# A nanobody against a Streptomyces SMI1-KNR4 cell-wall protein

The target was an SMI1-KNR4 cell-wall protein from an unclassified Streptomyces, or possibly one domain of it.

Target sequence: MLAAEARLGVRLPPAYRNFLLTSNGWTTIGRLDLLGAEEIGWFPDLDPGLLEAWESAGFPDVTGTLERSLLITNDDGGSGGHWLLDSGRVAEDGEWIAYEWWPGEGGDLEEHDNFGDLVARAVEASS

Starting nanobody, numbered sequentially along the chain: QVQLVESGGGLVQPGRSLRLSCAASGYISSLGLMAWYRQAPGKQRELVASIILNGKTNYADSVKGRFTISRDNGKNTVYLQMNSLKPEDTAVYYCNVPGKDYWGQGTQVTVSS

Structure prediction before any mutation:
């Protein structure tokens, strides 16, 4: 068991769990850095200010997703990009729906089937 | 540093229309949110309408169907079209980014016969 799973109280989705066990982070994937296991957390814990701003503006579909998601990136350049794993939308194979979210570029959560699909898209876009 | 400047207010009769503008100086897109607020004398400032970069919107119940928020991302400008104005819409109107403290002087809207 990853120490992060005990800390977060959750079994991580399989592909992401294997990524952390193998690499524990990834500097500069697309325009973002993937955080190591000790740095990830629930979105409300890591960026409560951004959550409150979007709640006050009245976008419950976005904020509802943020409230149940892990934030697994930082955007080392300040561009405001986020990768999220949605603990409330779990497939039969144990994978969670993943999102890429750039509120400063469009505001919609871009949905991907899972972490693996999101990584594949990001690697393809950066080549 | 962001500065927001409201314009377009005035004195109008009930039932008429006004269009407010909010011009931003500096970069404001990091949160993807813009909003209009209003404050009537003796009342707290309240959210009127909000918009994200892709055009999705939210409105206070008191203005739904009468007010329309819009944005021109190329000009870094947000608008509030106010139709069917009522005396209870009288207030100073402000734009801001939700959660930020970029308050300007606002623009006065007075609806009176």
């Amino acid at each position: 068991m990853l120490a992060a799973e005990a800390r977060l109280g959750v079994r991580l989705p399989p592909a992401y769990r294997n990524f952390l066990l193998t690499s524990n982070g990834w500097t500069t994937i697309g325009r973002l850095d993937l955080l190591g296991a000790e740095e990830i957390g629930w979105f409300p814990d890591l960026d409560p200010g951004l959550l409150e701003a979007w709640e006050s503006a009245g976008f419950p579909d976005v904020t509802g997703t943020l409230e149940r998601s892990l934030l697994i990136t930082n955007d080392d350049g300040g561009s405001g990009g986020h990768w999220l794993l949605d603990s409330g939308r779990v497939a039969e194979d144990g994978e969670w729906i993943a999102y890429e979210w750039w509120p400063g570029e469009g505001g919609d959560l871009e949905e991907h089937d899972n972490f693996g699909d999101l990584v594949a898209r990001a690697v393809e876009a950066s080549s | 540093q962001v500065q927001l400047v409201e314009s377009g207010g005035g004195l109008v009769q009930p039932g008429r229309s006004l269009r407010l503008s909010c011009a931003a100086s500096g970069y404001i897109s990091s949160l993807g949110l813009m909003a209009w607020y209003r404050q009537a004398p003796g009342k707290q400032r309240e959210l009127v309408a909000s918009i994200i970069l892709n055009g999705k919107t939210n409105y206070a119940d008191s203005v739904k169907g009468r007010f329309t928020i819009s944005r021109d991302n190329g000009k870094n400008t947000v608008y509030l079209q106010m139709n069917s104005l009522k005396p209870e819409d009288t207030a100073v109107y402000y734009c801001n980014v939700p959660g930020k403290d970029y308050w300007g002087q606002g623009t006065q809207v007075t609806v009176s016969s």

All structures and binding effects described here were predicted by computation, and none should be taken as an experimental result.

## CDR1 and the edges of the site

The first candidate, L31M/N58S, was expected to reduce affinity relative to the starting design, which served as the baseline. In CDR1, L31 had rested against target L50 and hydrogen-bonded through its backbone to target W54. Methionine did neither and only grazed target G104. In CDR2, the shorter S58 hydrogen-bonded to the backbone of target G58 instead of target A57. A backbone hydrogen bond between binder N54 and target G106 also disappeared. Neither swap could be blamed alone.

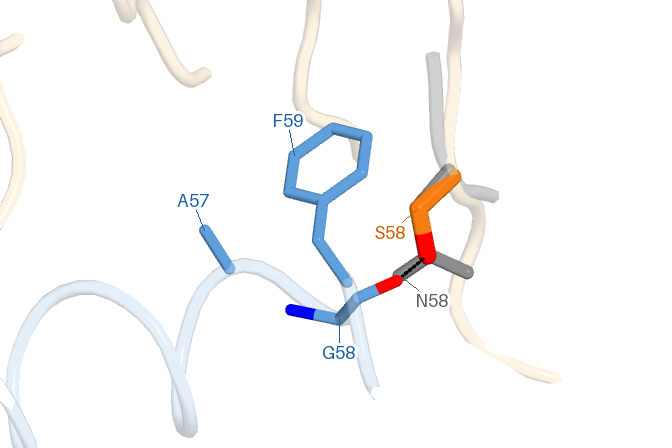
N58S beside target A57, G58 and F59, with the old side chain in gray, the new one in orange and target residues in blue. Throughout, dashed lines are the polar contacts of just the one model drawn; a bond that most other predictions lack is treated as absent in the text.

L31V/G32P was also expected to weaken binding. Binder G32 had lain at the fringe of target P103 and G104, and the candidate had no reliable placement from which to read new contacts. Valine branches close to the backbone and proline restricts it, so either might have disturbed the CDR1 shape that let residue 31 bond to target W54.

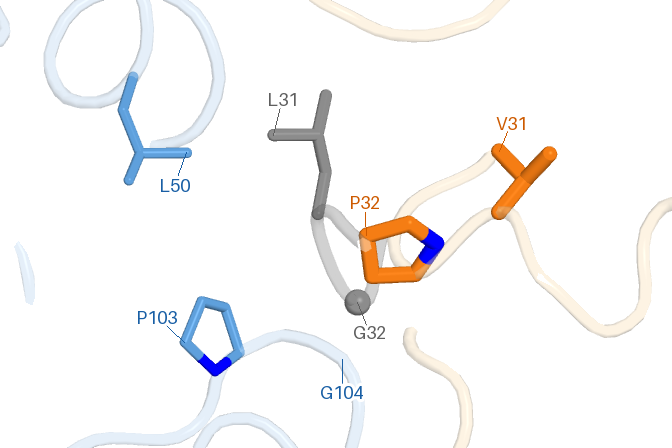
L31V and G32P with target L50, P103 and G104.

## The hydrophobic patch around target W54 and F59

L33M/S50A was expected to leave affinity about the same, and the baseline stood. Like the leucine before it, binder M33 lay against target A53, W54, A57 and F59, suggesting that this patch accepted another nonpolar side chain of similar size. Binder A50 gave up the serine's hydrogen bond to the backbone of target A57, but still touched that residue and added target F59. The extra nonpolar contact may have offset the lost bond.

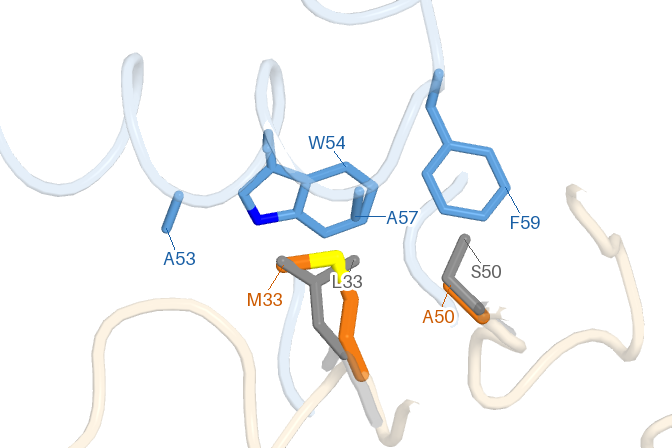
L33M and S50A among target A53, W54, A57 and F59.

No appreciable change in affinity was predicted for I52L/K56R either, and it was not adopted. Leucine at binder position 52 kept the isoleucine's contacts with target W54 and F59 but lost target G107, and binder N54 lost its backbone bond to target G106. Meanwhile, R56 retained the lysine's salt bridge to target D108, formed another to target D61 and leaned on target F59. Gains at one position may have masked losses at the other.

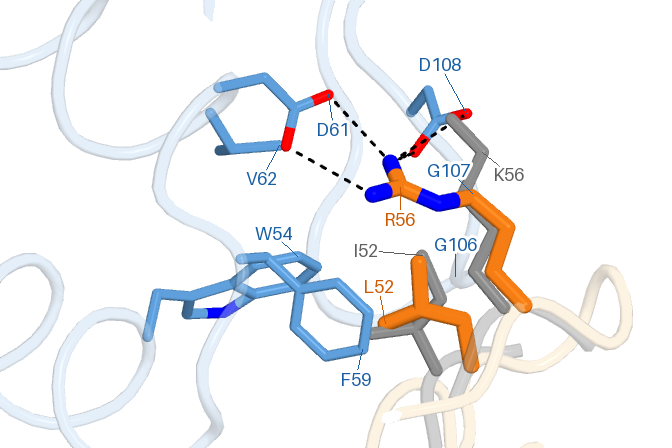
I52L and K56R with target W54, F59, D61, G107 and D108.

The single swap L31I was expected to reduce affinity. The model could not settle on a bound arrangement, leaving the fate of the contacts with target L50 and W54 unknown. Because isoleucine is as large and as nonpolar as leucine, shape was the likelier cause, perhaps its branch next to the backbone.

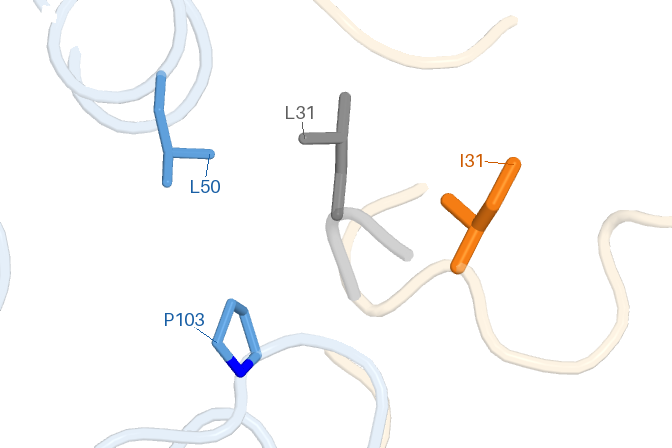
L31I, laid onto the baseline's pose, near target L50 and P103.

For L33E, the expectation was a large loss of affinity. Binder L33 had sat among target A53, W54, A57 and F59, and no dependable pose emerged with glutamate there. Burying a carboxylate among these nonpolar residues would strip it of water without supplying a countercharge, a plausible reason why it fared so differently from methionine.

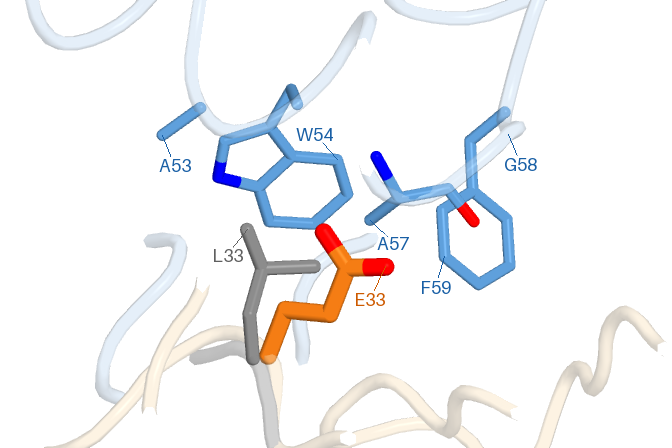
L33E, laid onto the baseline's pose, with target A53, W54, A57 and F59.

On its own, I52L was expected to reduce affinity sharply. The isoleucine had fitted against target W54, F59 and G107, whereas the leucine candidate could not be placed with confidence. Moving the branch outward along the side chain apparently suited this space poorly. Since I52L/K56R had matched the baseline, the comparison suggested that arginine had compensated for the leucine.

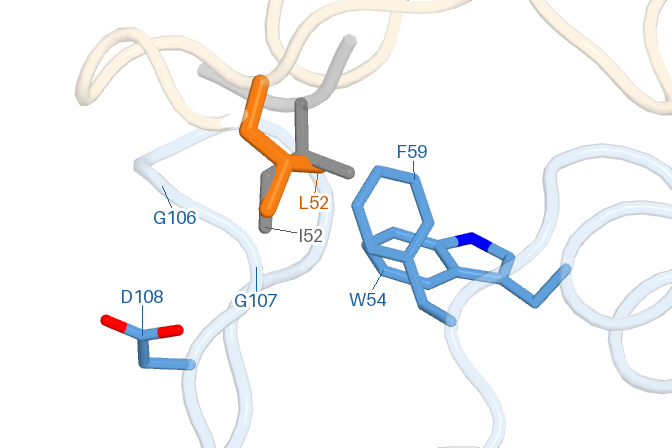
I52L with target W54, F59, G106, G107 and D108.

Much weaker binding was predicted for S50R. The small binder S50 had nestled against target A57 and hydrogen-bonded to its backbone, and with arginine the complex was left uncertain. Alanine had been tolerated here alongside L33M, so the trouble probably lay in arginine's bulk or charge more than in the missing hydroxyl.

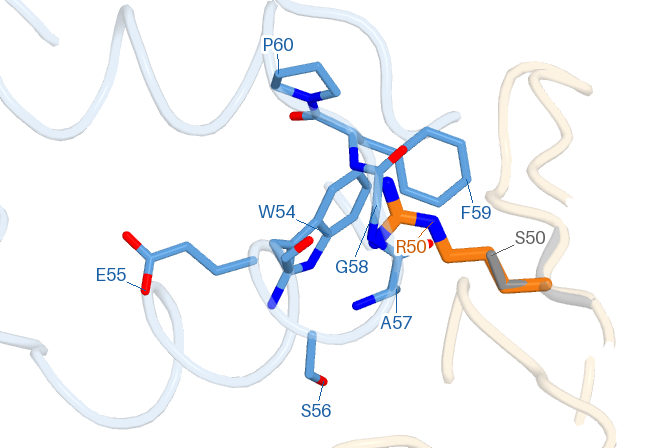
S50R, laid onto the baseline's pose, near target S56, A57, G58 and F59.

## CDR2, CDR3 and the target's acidic and glycine-rich surfaces

I52T/L53V was expected to enhance affinity and became the new baseline. Binder T52 remained against target W54 and F59 but no longer reached G107. Binder V53 touched target G106, where leucine had spanned G104, E105 and G106, and binder N54 lost its backbone bond to target G106. These thinner contacts did not explain the gain. Threonine shares isoleucine's branching next to the backbone, which may matter at position 52, but neither swap was tested alone.

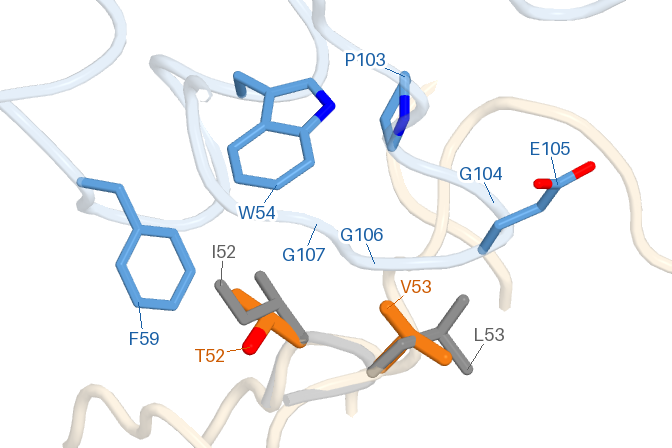
I52T and L53V with target W54, F59 and the loop from P103 to G107.

A further gain in affinity was expected from K56R/T57A, which was carried forward in turn. Binder K56 had paired with target D108; the arginine paired with target D61 instead and lay against target F59. Its flat guanidinium group can engage a carboxylate while the side chain covers an aromatic ring. Binder residue 57 only brushed target F59 as either threonine or alanine. The contacts thus pointed to arginine, as did the earlier I52L comparison, although a contribution from T57A could not be excluded.

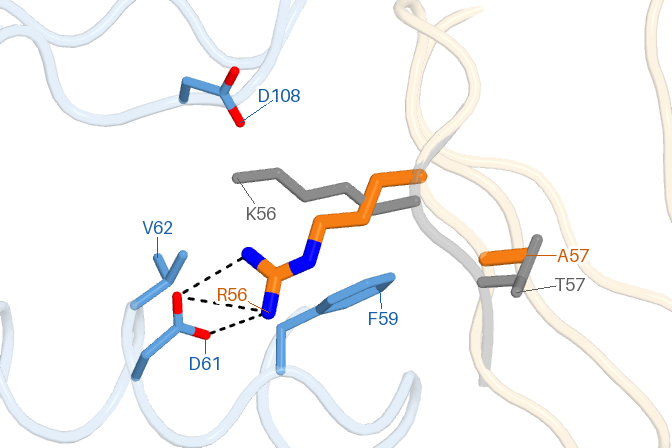
K56R and T57A near target F59, D61, V62 and D108.

In CDR3, G99T was expected to make little difference to affinity and was set aside. Glycine had scarcely reached target A53, while threonine made contact with both L50 and A53 on the target's helix. There was evidently room for a side chain, but filling it brought no clear predicted benefit.

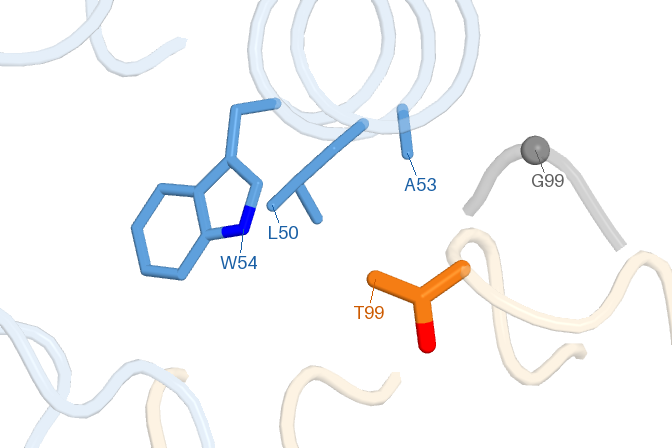
G99T beside target L50, A53 and W54, with the old binder laid onto the new pose.

V53K/R56N was expected to cost a great deal of affinity. In the current baseline, binder V53 lay along target G104, E105 and G106. Lysine hydrogen-bonded to the backbone of target G104 and touched E105, without forming a salt bridge. Binder N56, short and neutral, lost the salt bridge to target D61 and only skimmed F59 and D108. Removing the arginine was a likely cause, though the lysine may have shared in it.

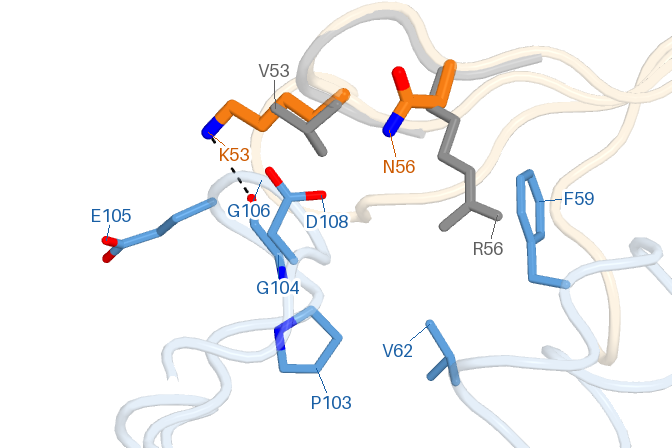
V53K and R56N with target F59, G104, E105, G106 and D108.

R56F/P98L likewise brought a steep drop in expected affinity, and no trustworthy pose was found. Phenylalanine at binder position 56 might still have met target F59, but could not pair with target D61. In CDR3, P98 had rested on target A53 and A57, and leucine would add bulk there while loosening the backbone. The two effects could not be separated.

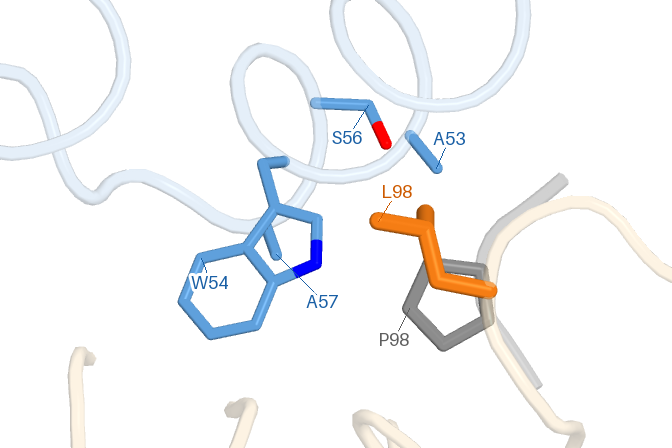
P98L, laid onto the baseline's pose, with target A53, W54, S56 and A57.

N54I was expected to lower affinity. In this baseline, binder N54 had regained its backbone bond to target G106, and it also hydrogen-bonded through its side chain to the G106 backbone and to target D108. Isoleucine kept only a nonpolar contact with G106. The exposed backbone and carboxylate of this target loop appeared to need a polar partner.

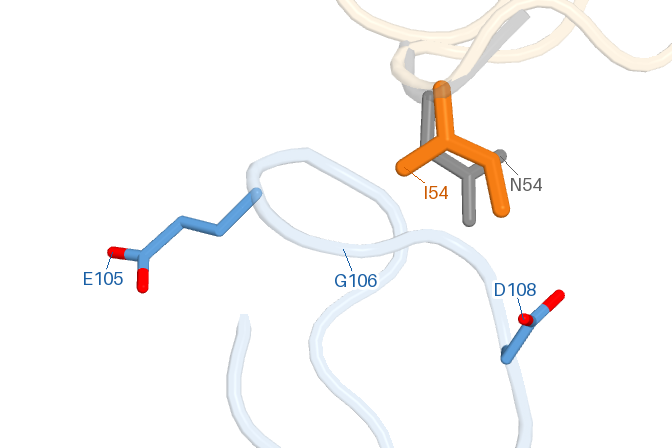
N54I next to target E105, G106 and D108.

With R56D/G99F, affinity was expected to fall heavily. Binder D56 gave up the arginine's contacts with target F59 and D61 and put a negative charge close to target D108. Binder F99 reached target G49 and L50, while binder V53 lost touch with target G104. Charge repulsion was the most evident explanation, consistent with the other candidates that removed R56, although the bulky phenylalanine was not tested separately.

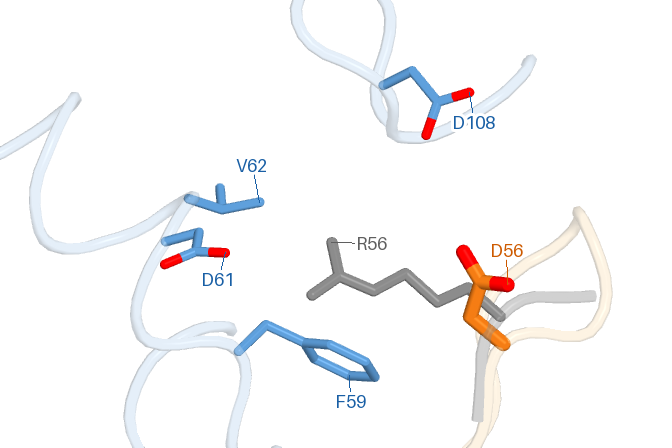
R56D with target F59, D61, V62 and D108.

## CDR1 between target W54 and G104

L31S was expected to enhance affinity and became the baseline. By this stage binder L31 had no stable contact with the target. Serine restored the backbone hydrogen bond to target W54, binder S30 gained a backbone bond to target G104, and binder L33 regained contact with target A53. A small polar residue may have let CDR1 settle closer than a larger nonpolar one could, although methionine, valine and isoleucine had been tried only in the starting background.

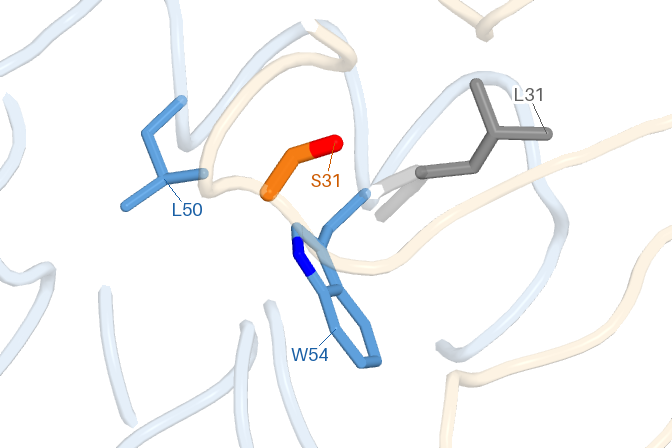
L31S near target L50 and W54, with the old binder laid onto the new pose.

## The assembled interface

The best design combined L31S/I52T/L53V/K56R/T57A. It had a confidently modelled interface and was expected to bind far more strongly than the starting nanobody.

Final sequence: QVQLVESGGGLVQPGRSLRLSCAASGYISSSGLMAWYRQAPGKQRELVASITVNGRANYADSVKGRFTISRDNGKNTVYLQMNSLKPEDTAVYYCNVPGKDYWGQGTQVTVSS

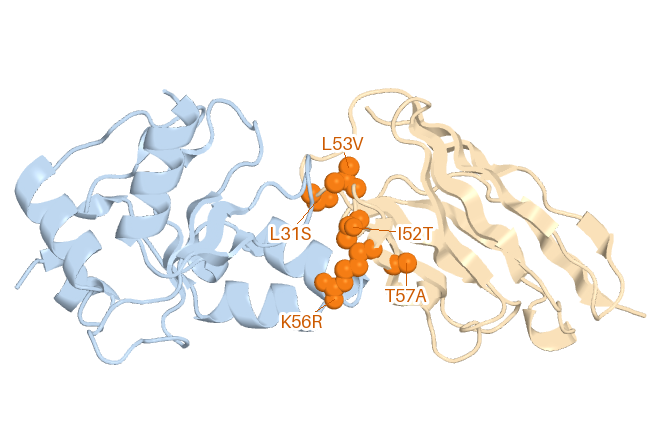
The whole final complex, with the target in pale blue, the binder in pale orange and the side chains that differ from the start as orange spheres.

The predictions favored a nonpolar core over target A53, W54, A57 and F59. Binder position 33 called for leucine or a similar residue such as methionine, supported by P98 against target A53 and framework L47 against target A57. Binder position 50 suited a small side chain, and 52 a compact one branched next to the backbone, with threonine in the best design.

Around this core, the predictions favored arginine at binder position 56 to engage target F59 and D61, and asparagine at 54 to bond with target G106 and D108. Binder V53 lay along the glycine-rich loop, and binder S50 and N58 bonded to the backbone of target A57. Serine at binder position 31 accompanied backbone bonds from CDR1 to target W54 and G104.

Modelled binding argued against glutamate at binder position 33, arginine at 50, leucine at 52, isoleucine at 54 and large nonpolar residues at 31. Every candidate that replaced R56 with a neutral or acidic residue also fared much worse, though each carried a second swap. Extra contact from binder position 99 offered no predicted advantage.